# Reading a minibinder interface on an EF-hand domain-containing protein

The most distinctive residue at this site on the target, an EF-hand domain-containing protein, was a proline near the start of a helix, with an arginine close by on either side. The site continued across a helical surface rich in leucine and alanine, which a 94-residue minibinder faced with its five strands.

Target sequence: MAAGEQQSREYLERHGLPALLHRLAALLLYHRPERPRQFLIEALEAVRAARRGEAAMPGVLDEADAEAAFRMLDAAGRGFVTGRQCRAALTTLGLSTAELRVGDEEEVGLPAFKEEV

Starting binder: SEEEVIERAIEIAEEAIELLEEEFGDLFSEDDVEISVWDGEGNVVVFELDFSENSKILRGIMIVFLNEDDGSALVIIDFIDEDGLLHDAVYHIN

The predicted pose of the binder on its target:
């Protein structure tokens, strides 16, 4: 990793900004909305309002997010993803993989995938 | 103008892709990725990164935050590989 990039990354991590932005980026890649800038603005404003106590913190992930991720991974429409893909998706979303009990080559259908997220 | 902001953002995005290839060259080459403007307004431009079918990358996004005063930028890049794992980078470009 280049030294300049490492310093910039460390600065953003100290201020908690990268985790939020990377999570929003993952959701943008899953859903591909028509207005990604507006999606970002609305999400950041909701977080800001929650931090000020004016509203509840927005939900982390919902069933629609899980379904969008599954559809991205299962582009061929075979009806399943692998356990490796399931574990990677949890990691991408910042969720624990400690309770995931699927083998890396095991096939995981949409209902099971949604239950794990 | 809006056109000048977009043109500058594209210049920055092209430089960022070179940096990204230097960092992640084992996952893709610069020839495997095309950038397109997904959304842009004011000093924030969102690019979609379109990867070729032969790459190990499914989708990518680049967000460019321009400094209107000097034309420098903070660039946030995220892309998801074929297994669904997110990779990220942050660049400062002057």

In the starting model, binder W38, D39 and V46 surrounded that proline, target P36. Binder I61 and I80 lay against target L29, while the backbone of binder G84 and L86 hydrogen-bonded to target T92.

However believable they look, all structures and binding effects here were computed, not measured. Each mutant was compared with its parent, the best design up to that point.

## 1. I10E/V46L

With I10E/V46L, the modelled interaction got stronger. On binder strand 2, valine had touched target P36 and R37, whereas the longer leucine touched only P36. Target R37 traded its earlier hydrogen bonds for a salt bridge to binder D39 and a bond to the backbone of binder G40. Position 10, on the binder's helix, had no steady target contact either way. That made V46L the likelier cause, though it was not isolated, and both substitutions were carried forward.

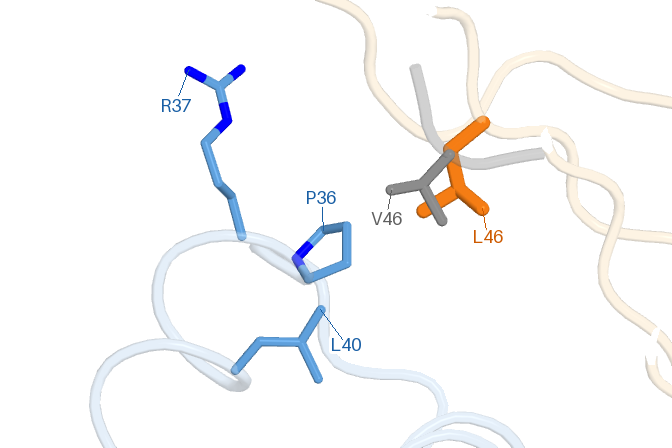
V46L beside target P36, R37 and L40, with the old side chain gray, the new one orange and target residues blue. Throughout, dashed lines are the polar contacts of just the one model drawn; the text goes by what most predictions agree on, which may be fewer bonds.

## 2. D78L/L86Y

D78L/L86Y was strongly disfavored by the calculation. On strand 4, aspartate had rested against target A25, but leucine only grazed A25 and L29. On strand 5, tyrosine kept the contacts of binder L86 with target H22 and T92 and added A25, yet lost the backbone hydrogen bond to T92. Binder L85 also left target T91, so the bulky ring may have disturbed how the strand sat.

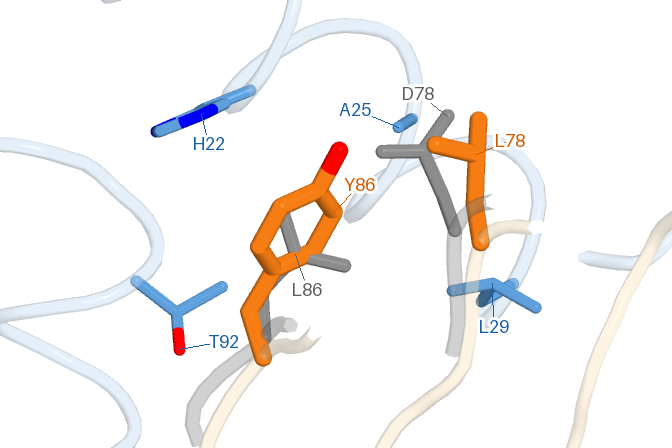
L86Y and D78L with target H22, A25, L29 and T92.

## 3. G60M/D83L

The G60M/D83L mutant was expected to be a much weaker binder. In the parent, G60 on strand 3 skimmed target L29, and loop residue D83 lay against target R84. The mutant could not be placed reliably, leaving no new contacts to read. Crowding by methionine, where glycine had needed almost no room, was one possible cause.

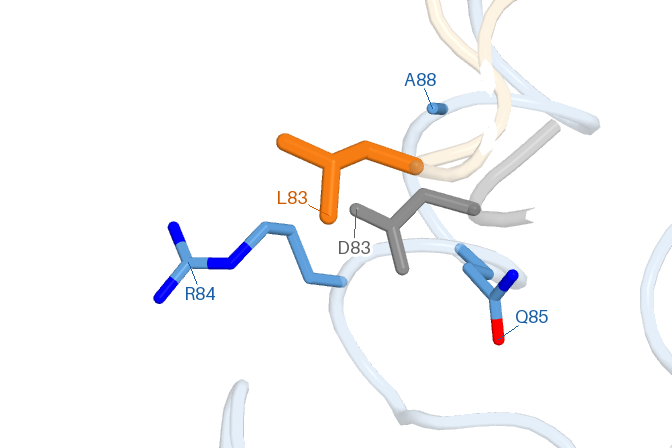
D83L near target R84, Q85 and A88.

## 4. W38I/L86N

W38I/L86N was predicted to destabilize the complex. The tryptophan on strand 1 had covered target L28, R32, P33 and P36 and hydrogen-bonded to the P33 backbone. Isoleucine, smaller and without a side-chain donor, hardly reached P36. The binder shifted, and its N86 bonded to target Y30 while losing the backbone bond to T92. Either substitution could have done the damage.

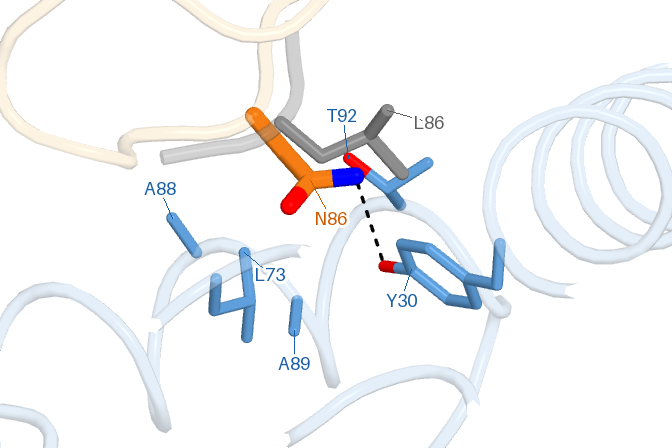
L86N with target Y30, L73, A88, A89 and T92, with the old binder superimposed on the new pose.

## 5. D39T/D83H

Introducing D39T/D83H made the modelled interaction far weaker. Binder D39, on strand 1, had touched target P36 and formed a salt bridge with R37, while binder D83 had sat by target R84. Both substitutions removed a negative charge near an arginine, but without a trustworthy model of the complex, an electrostatic explanation remained a guess.

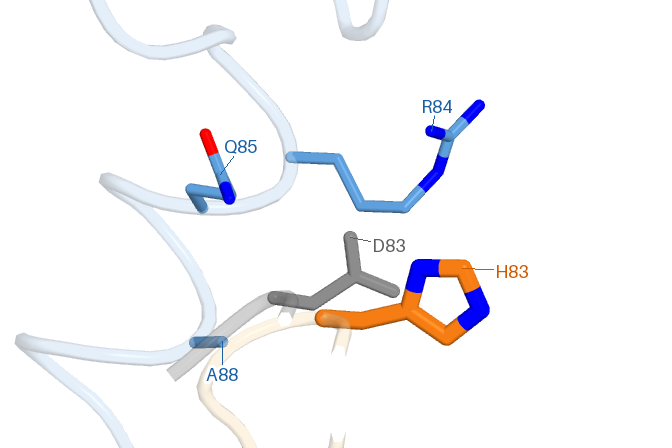
D83H alongside target R84, Q85 and A88.

## 6. D39W/L85V

D39W/L85V was heavily disfavored by the calculation. Tryptophan could not reproduce the aspartate's salt bridge to target R37, and valine shortened the strand 5 side chain that had reached target T91. No dependable binding arrangement emerged. This echoed the previous loss of charge at binder position 39, although neither mutant tested that change alone.

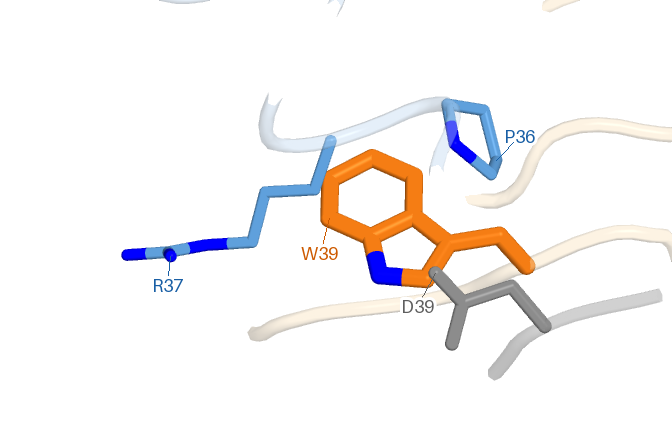
D39W next to target P36 and R37.

## 7. L49K/G60S

For L49K/G60S, the prediction was a much weaker binder. Leucine on strand 2 had only brushed target R32, and lysine found no steady partner. Serine grazed target L29 as glycine had. Elsewhere, binder W38, G40 and R59 lost hydrogen bonds to target P33, R37 and Y30, respectively, despite gains by binder D39 and I61. The direct contacts explained little, so the cost may have come from a disturbed sheet.

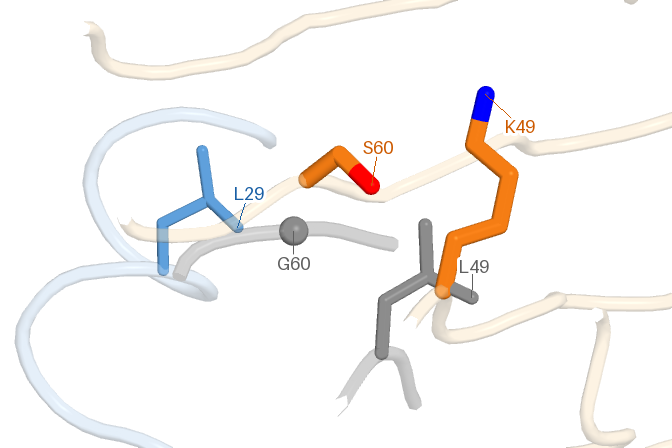
G60S and L49K, drawn with target L29.

## 8. L46I/L85S

The modelled interaction of L46I/L85S was weaker than the parent's. Isoleucine kept target P36 and added R37, but the small, polar serine lost target T91 and scarcely reached A88. The binder moved, giving up hydrogen bonds from its R59 to target Y30 and from its G84 to target T92. Extra contact around target R37 apparently did not make up for these losses.

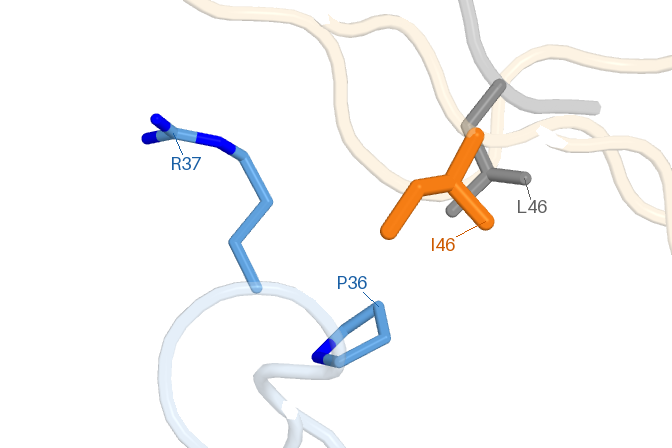
L46I against target P36 and R37.

## 9. G40H/I61L

G40H/I61L was predicted to stabilize the complex. On strand 3, isoleucine had contacted target L29, and leucine reached both L28 and L29. The two side chains are the same size, so branching farther from the backbone may have suited this nonpolar patch. Histidine on strand 1 lost glycine's backbone bond to target R37 and made no steady contact. The contacts pointed to I61L without proving it responsible, and the pair became the new parent.

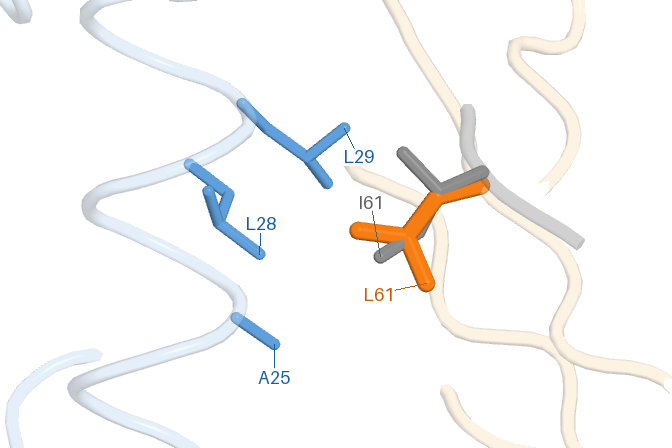
I61L facing target A25, L28 and L29.

## 10. R59I/L85V

R59I/L85V greatly weakened the modelled interaction. Binder R59, on strand 3, had sat near the like charge of target R32, but it also hydrogen-bonded to the backbone of target L29 and Y30. Isoleucine kept the packing and removed both the charge and those bonds. Meanwhile, valine lost target T91, and both strand 5 backbone bonds to target T92 disappeared. The combined losses probably outweighed any relief from repulsion.

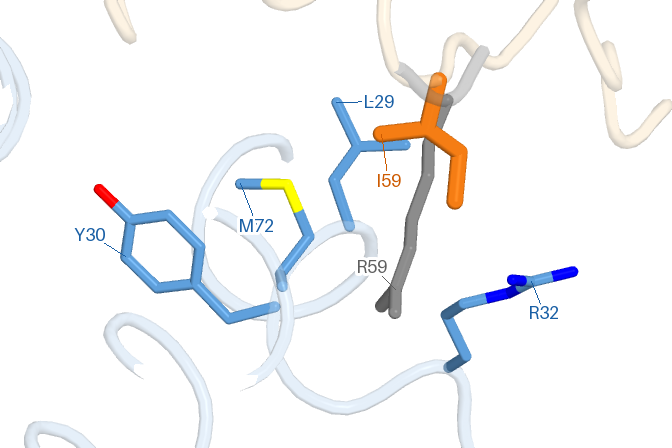
R59I among target L29, Y30, R32 and M72.

## 11. D83L/V90Y

D83L/V90Y left predicted binding about the same. Leucine lay against target R84 as aspartate had, suggesting that this loop position did not need a charge. On strand 5, valine had faintly touched target R9, and tyrosine made no lasting contact. Binder D88 gained a hydrogen bond to target H22. The tolerance of D83L here made G60M the main suspect in mutant 3.

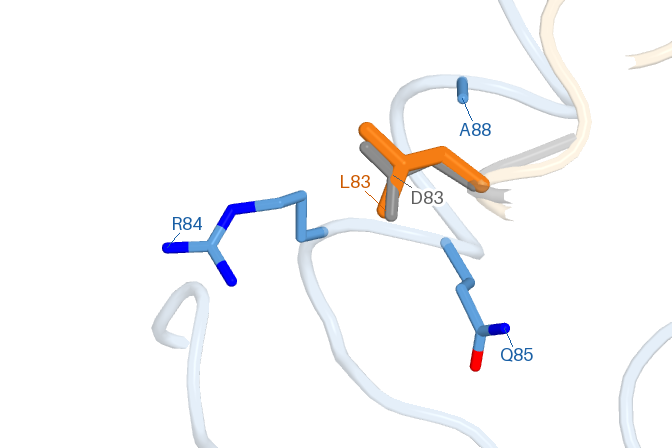
D83L with target R84, Q85 and A88.

## 12. L46V/G84I

L46V/G84I was predicted to destabilize the complex severely. Binder L46 had touched target P36, and the backbone of binder G84 had bonded to target T92, but the mutant's placement was too uncertain to interpret. Because the starting design had docked with V46, suspicion fell on G84I. A branched side chain may have lacked room there or restricted the backbone.

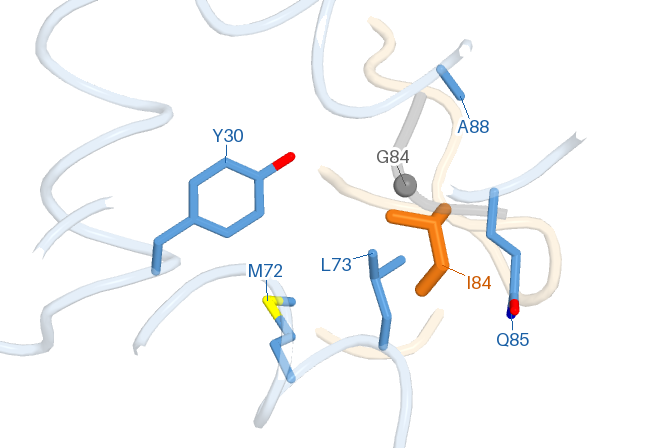
G84I amid target Y30, M72, L73, Q85 and A88.

## 13. E48V/L86F

E48V/L86F was disfavored by the calculation. On strand 2, valine still touched target R32 but could not keep glutamate's salt bridge. Phenylalanine added target A25 and A26 to leucine's contacts and, like tyrosine earlier, lost the backbone bond to target T92. Broader packing seemed a poor exchange for these polar interactions.

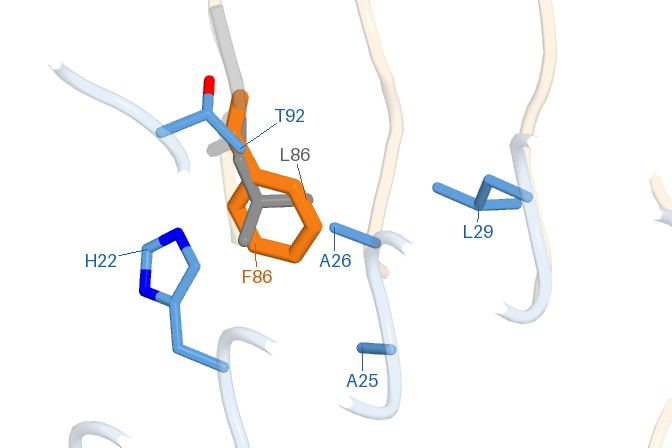
L86F with target H22, A25, A26, L29 and T92.

## 14. D78Y/L85E

With D78Y/L85E, the modelled interaction was essentially unchanged. Tyrosine reached target H22 as well as A25, which aspartate had already touched. Glutamate gave up leucine's packing against target A88 and T91, and binder G84 lost its bond to target T92. A gain on strand 4 may have offset a loss on strand 5, and the parent was kept.

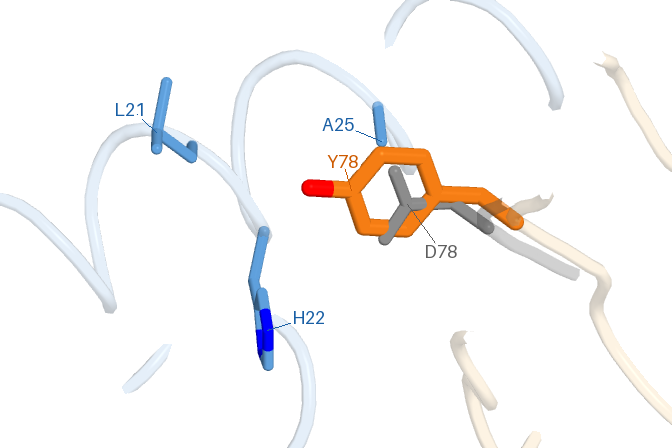
D78Y beside target L21, H22 and A25.

## 15. E41W/L86T

The E41W/L86T mutant was expected to be a weaker binder. On strand 1, tryptophan replaced a salt bridge to target R37 with simple packing. Threonine still touched target T92, but lost both the backbone bond to it and leucine's contact with target H22. Neighboring binder residues G84 and L85 also lost contacts, so both ends of the interface may have contributed.

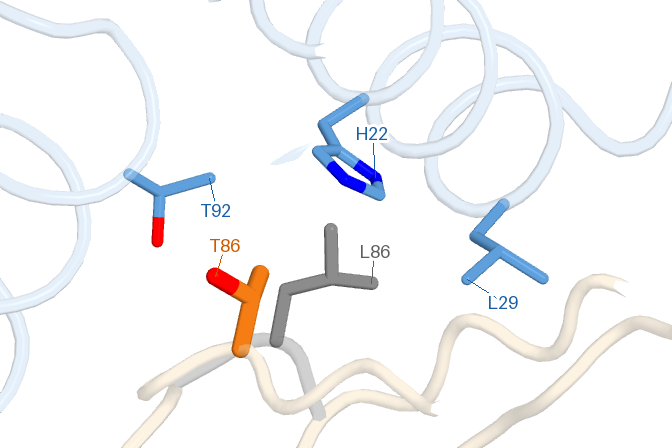
L86T near target H22, L29 and T92.

## 16. D78Y/D83V

D78Y/D83V was favored by the calculation. Tyrosine again spanned target H22 and A25, valine kept the loop against target R84, and binder D88 gained a hydrogen bond to target H22. Unlike in mutant 14, binder L85 and the G84 backbone bond were preserved. An aromatic ring plausibly covered the histidine and alanine better than a short carboxylate, though valine may also have helped. Both substitutions entered the parent.

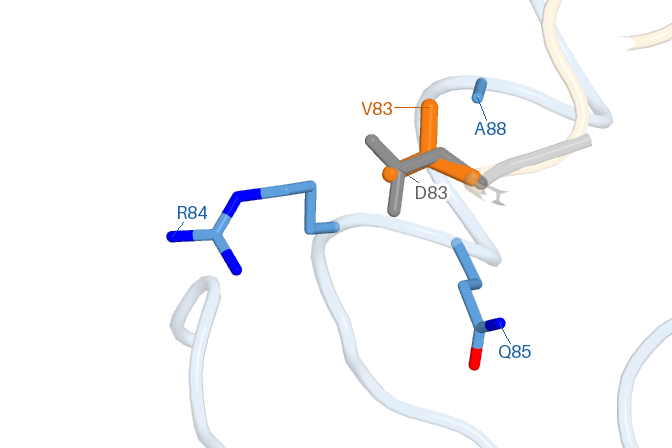
D83V alongside target R84, Q85 and A88.

## 17. D39E/D88E

D39E/D88E made no appreciable difference to predicted binding. Both substitutions lengthened an acidic side chain. Binder E39 kept target P36 and added packing with R37 and a hydrogen bond to its backbone, while binder E88, on strand 5, lost the bond to target H22. The effects may have been small or may have cancelled, and neither substitution was retained.

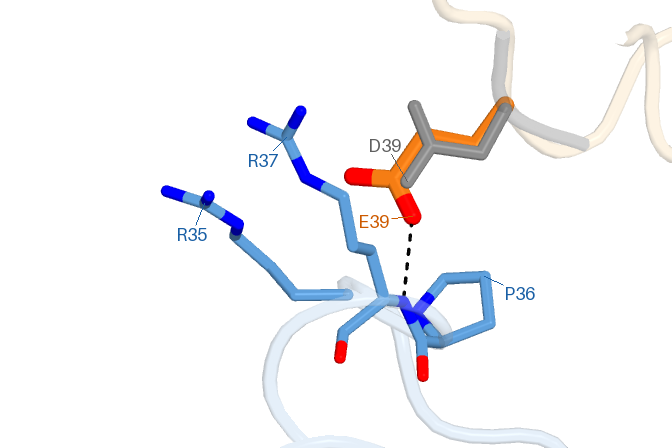
D39E with target R35, P36 and R37.

## 18. D88E/H92F

D88E/H92F was neither favored nor disfavored by the calculation. Glutamate again lost the hydrogen bond to target H22, suggesting that this bond mattered little. Farther along strand 5, histidine had only skimmed target M1 and E5, and phenylalanine had no steady partner. The parent stayed as it was.

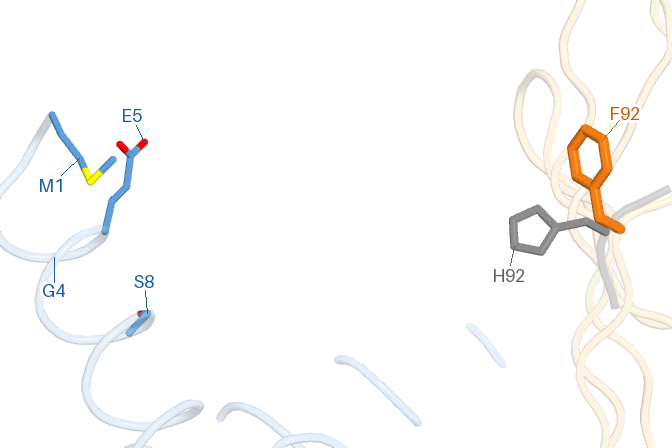
H92F near target M1, G4, E5 and S8.

## What this target wanted from a binder

The best design was mutant 16, which carried I10E/G40H/V46L/I61L/D78Y/D83V. It was expected to be a far stronger binder than the start, and its interface was modelled with confidence.

Final binder: SEEEVIERAEEIAEEAIELLEEEFGDLFSEDDVEISVWDHEGNVVLFELDFSENSKILRGLMIVFLNEDDGSALVIIYFIDEVGLLHDAVYHIN

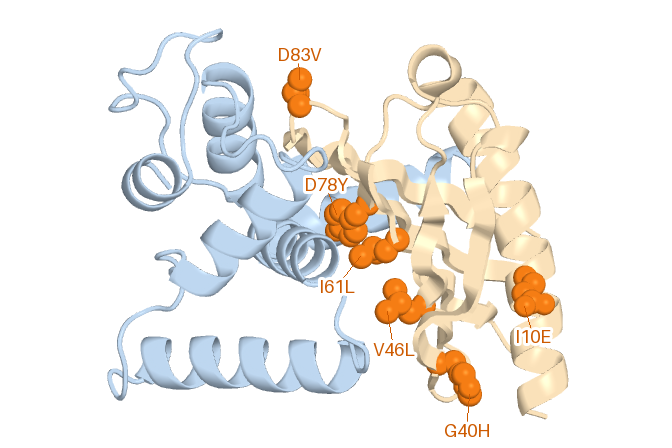
The whole final complex, with the target pale blue, the binder pale orange and side chains that differ from the start as orange spheres.

Because substitutions came in pairs, the preferences at single positions remained inferences. Around target P36, the predictions favored a large aromatic, binder W38, supported by L46. They also favored acids at binder positions 39, 41 and 48, near target R37 and R32. In the middle of the site, they favored nonpolar L61 and I80 over target L29, aromatic Y78 against target H22 and A25, and binder R59 bonding to the target backbone.

At the far edge, the predictions favored keeping binder G84, L85 and L86 against target T91 and T92. Every mutant that replaced L86 lost its backbone bond and was predicted to bind more weakly. Binder positions 83, 88, 90 and 92 were more forgiving, although the mutant carrying D83H fared badly. The calculations argued against putting side chains on binder G60 or G84, shortening L85, or trading the salt bridges and the hydrogen bonds of W38 and R59 for nonpolar contact alone.